Researcher: The target is a PepSY domain-containing protein from Crenothrix polyspora.

Target sequence: MRHYILKLSFLVLTVCSISAYAEVLSKEAIPEKIMQHINKKHPKAIDISAETTKHFGQDVTEVHLKENGVSAIEIYRSNGNYHVSGINIAADDLMFATSRENLKKVFPEYAIKEAFLIVNPNGVGEEFDVILEAAGKQWDVSIDKAGNVEKKELN

Starting minibinder sequence: SLKDIRLLIIIIDTKAKEAAFLVNRLDDVEDDDKEETKSQIKNLAKQIIDAIEKLIEAIKEAQ

Modeller: All structures and binding outcomes here are computed predictions, not laboratory measurements.

Researcher: The first trial makes F21→L and R25→Y in the binder's first helix. F21 rests against the target's H37, K40 and K41, and R25 against H37. What happens?

Modeller: The design is about as likely to bind as the start, by the model, so neither substitution is kept. L21 meets target K41 and H42, while Y25 covers H37 and K40. The new ring may make up for the lost one.

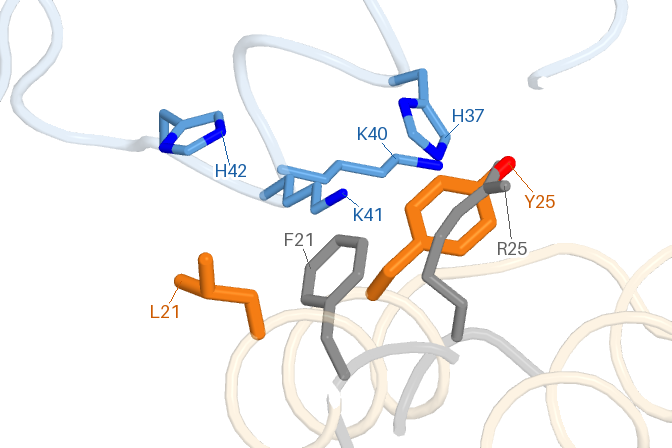
F21→L and R25→Y, with old side chains in gray, new ones in orange, and target H37, K40, K41 and H42 in blue. Each close-up shows one of several predicted models, with close polar atoms joined by dashes; the description keeps to bonds found in a majority of the models.

Researcher: What about L8→Y, where the first helix touches target F96?

Modeller: It performs much like the running best in silico, and L8 stays. Tyrosine also lies against F96, so either side chain seems able to cover that ring.

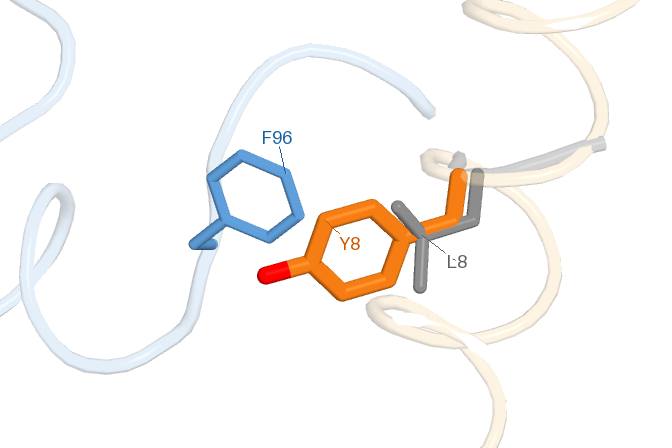
L8→Y beside target F96.

Researcher: Next come I10→V and K15→S in the same helix. I10 leans on target D93, and K15 forms a salt bridge with target E126.

Modeller: This is expected to be a far weaker binder and is dropped. V10 only grazes target L117, and S15 hardly reaches target V119. K15's salt bridge is gone, as is the one from binder R6 to D93. Shortening both side chains probably loosens the fit, though their shares cannot be separated.

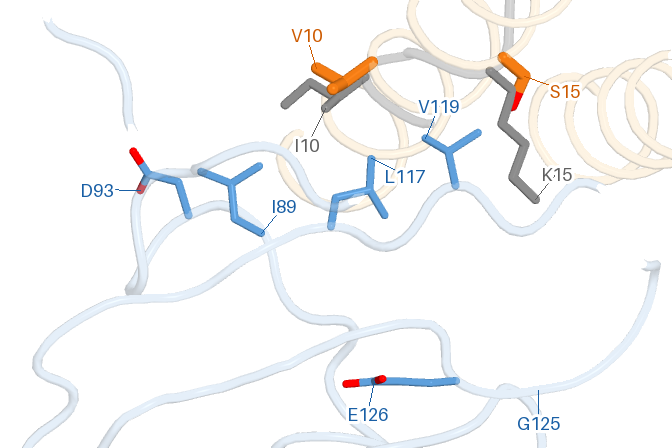
I10→V and K15→S with target D93, L117, V119 and E126.

Researcher: And R6→T with E36→Q? Binder R6 pairs with target D93, while E36, in the second helix, pairs with target R77 and hydrogen-bonds to N81.

Modeller: The pair underperforms the running best in silico. T6 just brushes target L94, and the new glutamine skims target R77, N81 and N122. Losing both salt bridges is a plausible cause, but this trial cannot assign it to either position.

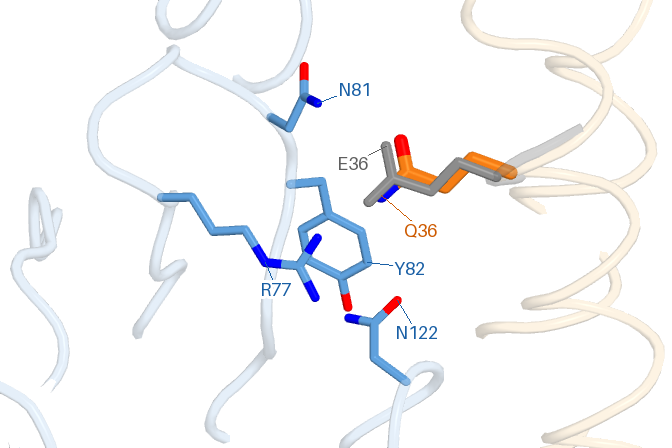
E36→Q near target R77, N81, Y82 and N122.

Researcher: How does R6→K do alone, opposite target D93?

Modeller: Predicted binding is essentially unchanged, so arginine remains. Lysine preserves both the close contact and the salt bridge, suggesting that either long, positive side chain serves.

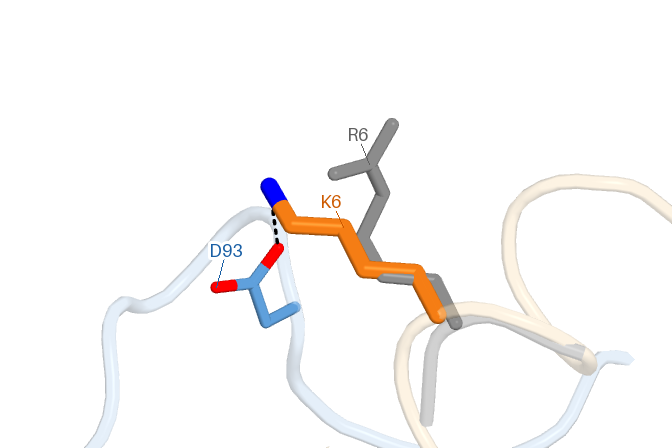
R6→K beside target D93.

Researcher: What does F21→W do where the binder meets target H37, K40 and K41?

Modeller: It comes out level in silico and is not adopted. Tryptophan still covers H37 and K41, which may be enough. Binder R6 loses its salt bridge and binder Q40 its hydrogen bonds, without an evident net cost.

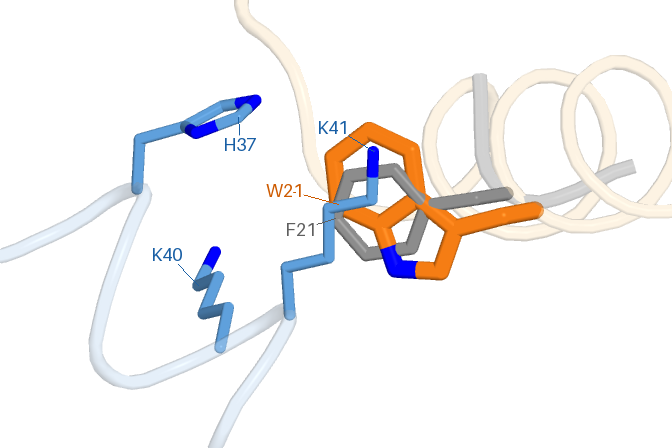
F21→W with target H37, K40 and K41.

Researcher: Now take L22→M and K38→L. L22, in the first helix, touches target Y82; K38, in the second, has no lasting contact with the target.

Modeller: By the model, this design is more likely to bind, and it becomes the running best with both substitutions. M22 still touches Y82, and L38 stays off the interface. Binder R25 gains contact with target K40, while binder Q40 loses its hydrogen bond to target N122. These shifts do not clearly explain the gain, and neither substitution can be credited alone.

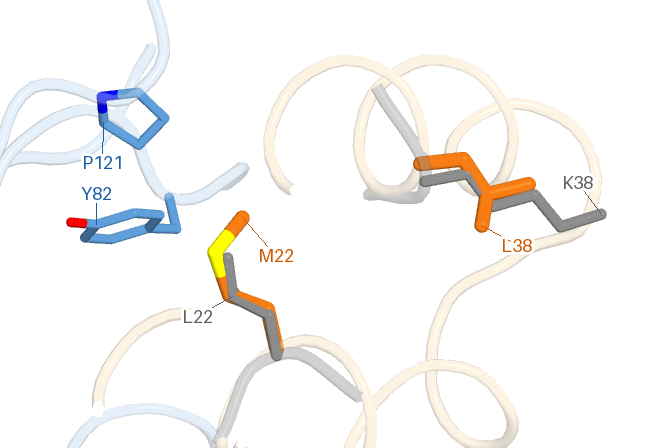
L22→M and K38→L with target Y82 and P121.

Researcher: On that background, what of D4→E and F21→M? Binder D4 touches target F96 and hydrogen-bonds to the A97 backbone; F21 spans target H37, K40 and K41.

Modeller: A weaker binder is expected, so both are set aside. E4 keeps F96 but not the hydrogen bond, and M21 holds only K41. Binder L7 and L8 also lose hydrophobic contacts. Loosening at either site could be responsible.

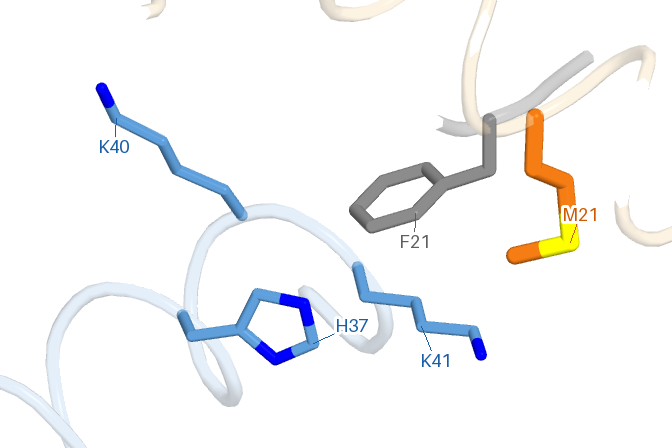
F21→M with target H37, K40 and K41.

Researcher: Another trial combines L8→R with D33→E. L8 sits against target F96, and D33, in the second helix, pairs with target K33 and hydrogen-bonds to N81.

Modeller: That makes binding less likely, by the model. R8 leaves F96 for a salt bridge with target E126, and binder D4 loses its hold on F96 and A97. E33 keeps its salt bridge and touches N81 without the hydrogen bond. The added charge pair may not repay the uncovering of F96, although D33→E could contribute.

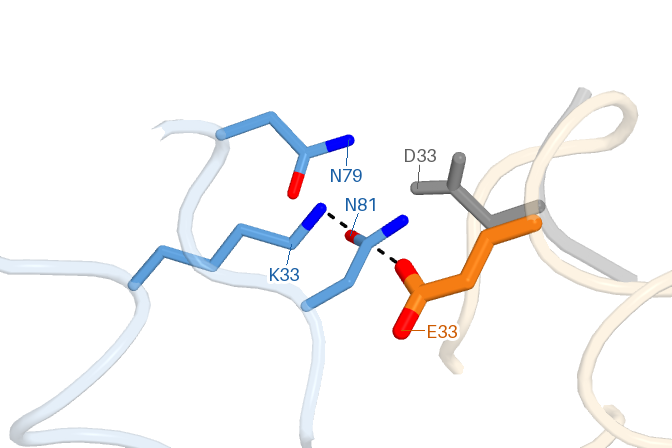
D33→E near target K33, N79 and N81.

Researcher: What about D4→Y and N43→V? D4 contacts target F96 and A97, and N43, in the second helix, hydrogen-bonds to the backbone of target P121.

Modeller: The result is roughly a tie in silico, and the running best stands. Y4 lies on F96 and V43 on P121, without either backbone hydrogen bond. The second helix gains contacts with target V119 and N122, perhaps offsetting the first helix's losses at M95 and F96.

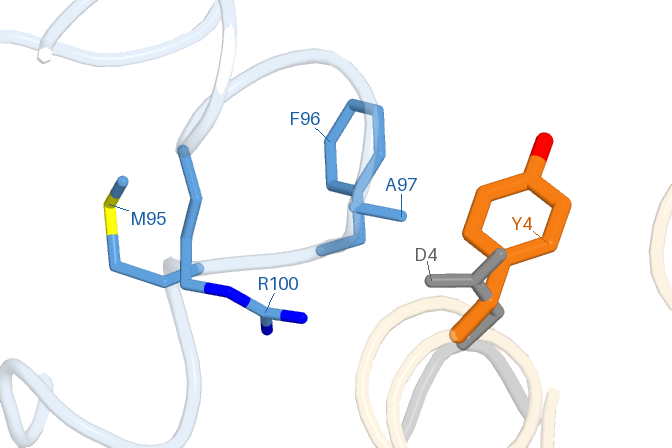
D4→Y with target M95, F96, A97 and R100.

Researcher: How do L8→P and F21→L fare, replacing the leucine on target F96 and the ring across target H37, K40 and K41?

Modeller: They underperform in silico by a wide margin. P8 makes no sustained contact, L21 scarcely reaches K41, and binder D4 and I11 also come away from F96. Proline lacks the backbone NH that a helix uses for hydrogen bonding, so it may distort this stretch, with the loss of the ring possibly adding to the damage.

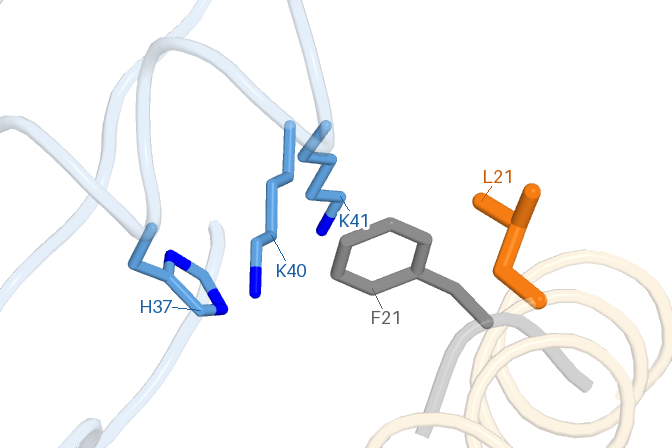
F21→L with target H37, K40 and K41.

Researcher: And F21→Y alone, on that same target patch?

Modeller: It is less likely to bind than the running best, by the model. Y21 retains only K41, while binder R25 loses target H37 and M22 loses target Y82. The added hydroxyl may shift the ring off H37, which both phenylalanine and tryptophan reach.

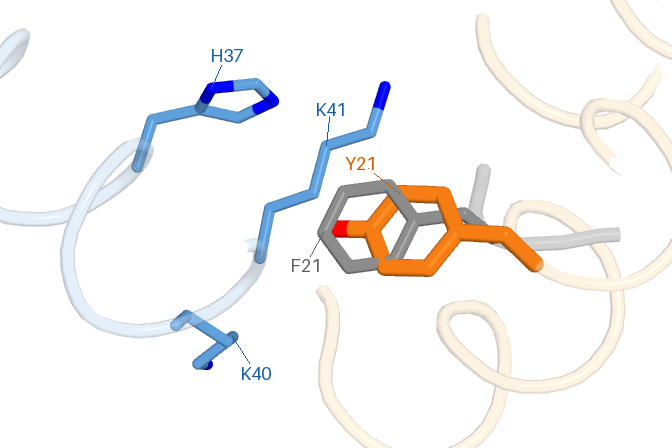
F21→Y with target H37, K40 and K41.

Researcher: Next are R6→M and L7→F. R6 has its salt bridge to target D93, and L7 nestles against target M95, F96 and F128.

Modeller: Together they are expected to give a weaker binder and are discarded. F7 keeps the leucine's partners and adds target I89, but M6 no longer engages the target. Losing D93 may outweigh the extra hydrophobic contact, though the larger ring is not tested alone.

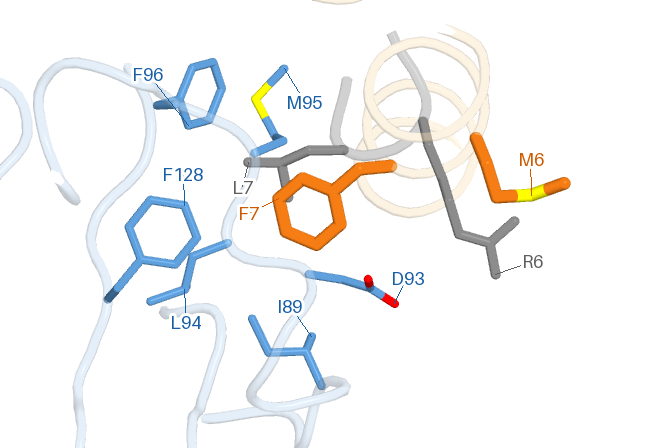
R6→M and L7→F with target I89, D93, M95, F96 and F128.

Researcher: What if D4→Y comes with L8→E? Both original residues touch target F96, and D4 also bonds to the A97 backbone.

Modeller: This design underperforms in silico. Y4 stays on F96, but E8 leaves it and sits near the negative target E126, whose salt bridge with binder K15 disappears. Since D4→Y is tolerated alongside N43→V, suspicion falls on the glutamate, through repulsion and lost hydrophobic cover.

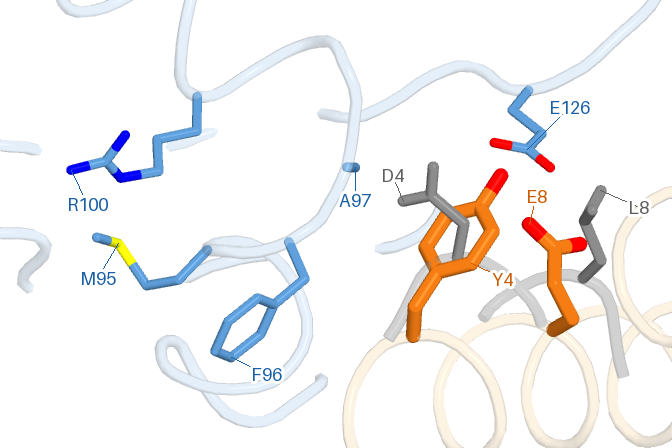
D4→Y and L8→E with target F96, A97 and E126.

Researcher: What does R25→W do? This first-helix arginine lies against target H37 and K40, close to the lysine's positive charge.

Modeller: It outperforms the running best in silico and is carried forward with M22 and L38. W25 spreads across target Q36, H37 and K40, and binder D28 now also rests against K40. A broad, neutral ring probably covers this target helix better while removing the repulsion.

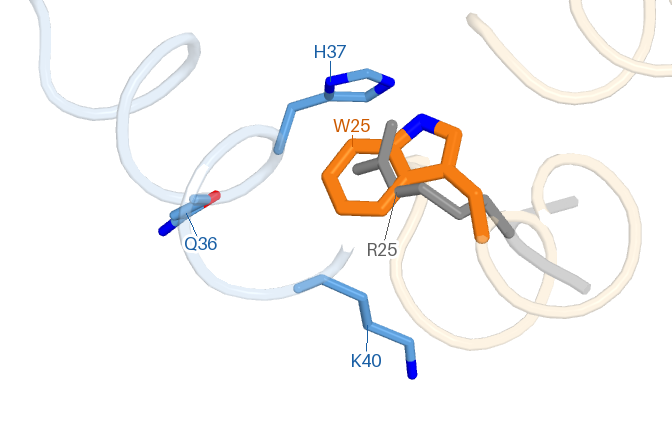
R25→W with target Q36, H37 and K40.

Researcher: Then there is K54→M in the second helix, where lysine forms a salt bridge with target E126.

Modeller: The design is expected to bind about equally well, so K54 stays. M54 has only glancing contact with target F96 and K145, but binder D50 gains a salt bridge to K145, which may compensate.

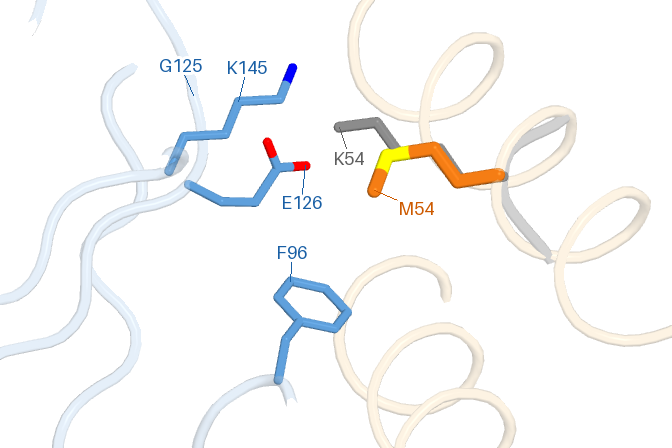
K54→M near target F96, G125, E126 and K145.

Researcher: How about E36→A, at the binder glutamate that bonds with target R77 and N81?

Modeller: By the model, binding is about as likely as before, and E36 is retained. Alanine makes no stable contact, so those bonds appear dispensable. That points toward R6→T as the trouble in its pairing with E36→Q, although the background differs.

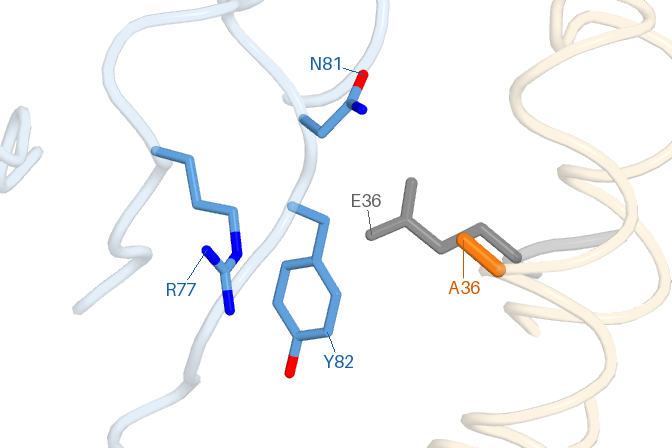
E36→A near target R77, N81 and Y82.

Researcher: And D28→E, where the first helix touches target K40 and forms a salt bridge with it?

Modeller: There is no appreciable change in silico, and D28 remains. Glutamate makes the same contacts, so the extra length seems to be tolerated without adding anything.

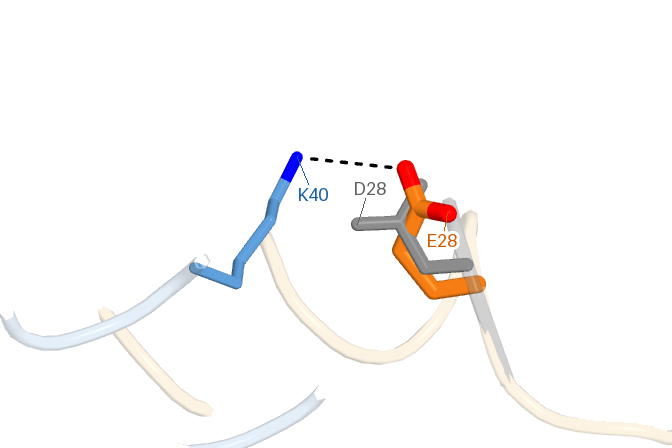
D28→E beside target K40.

Researcher: What happens with I11→L? This first-helix isoleucine contacts target F96, L117 and E126.

Modeller: The expectation is a weaker binder, so I11 stays. Leucine keeps L117 and E126 but misses F96, and binder Q40 loses its hydrogen bond to the backbone of target Y82. The two side chains are the same size, so the position of the branch probably matters.

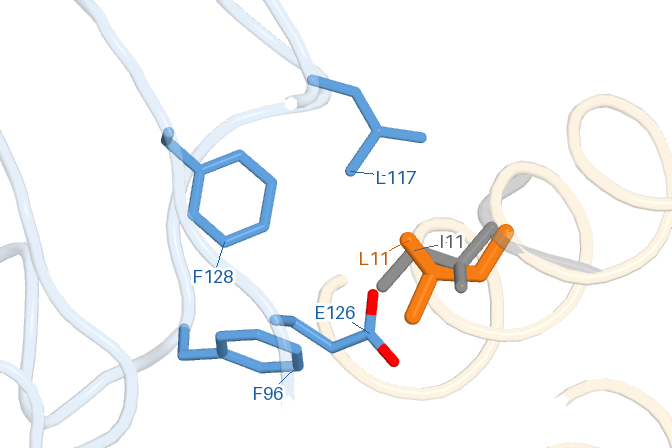
I11→L with target F96, L117, E126 and F128.

Researcher: Which design is best overall?

Modeller: The one carrying L22→M, K38→L and R25→W. It is far more likely to bind than the start, by the model, and its interface is predicted with confidence.

Its sequence is: SLKDIRLLIIIIDTKAKEAAFMVNWLDDVEDDDKEETLSQIKNLAKQIIDAIEKLIEAIKEAQ

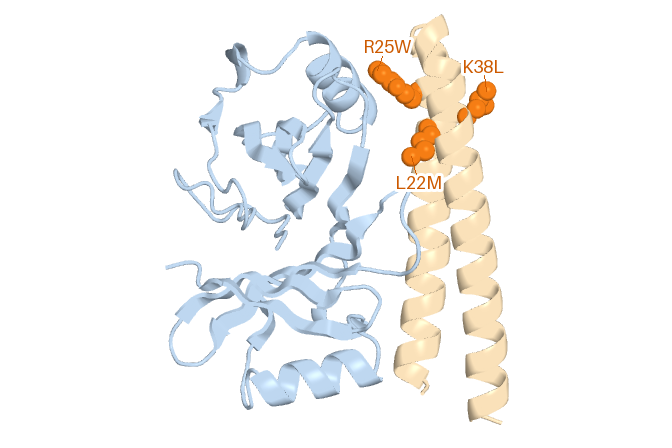
The whole final complex, with the target in pale blue, the binder in pale orange, and the side chains from L22→M, R25→W and K38→L as orange spheres.

Researcher: What does this target want from a binder?

Modeller: The predictions favor a first helix that lays hydrophobic side chains over the target's M95, F96, L117 and F128. Binder L7, L8 and I11 do this, with tyrosine acceptable at 8 and isoleucine preferred to leucine at 11. Farther along, they favor aromatic rings against target H37 and its neighbors: phenylalanine or tryptophan at binder position 21 and tryptophan at 25. Binder M22, on target Y82, and L38 are supported only as a pair.

Around these patches, the favored design has a long, positive side chain at 6 for target D93, K15 for target E126 and an acid at 28 for target K40. Its second helix follows the target loop around P121 through Q40, N43, L44 and Q47, while the salt bridges from binder E36 and K54 each appear optional.

The predictions argue against tyrosine at 21. From paired substitutions, and so less certainly, they also disfavor proline or a charge at 8, removing the charge at 6, and shortening 10 and 15 together.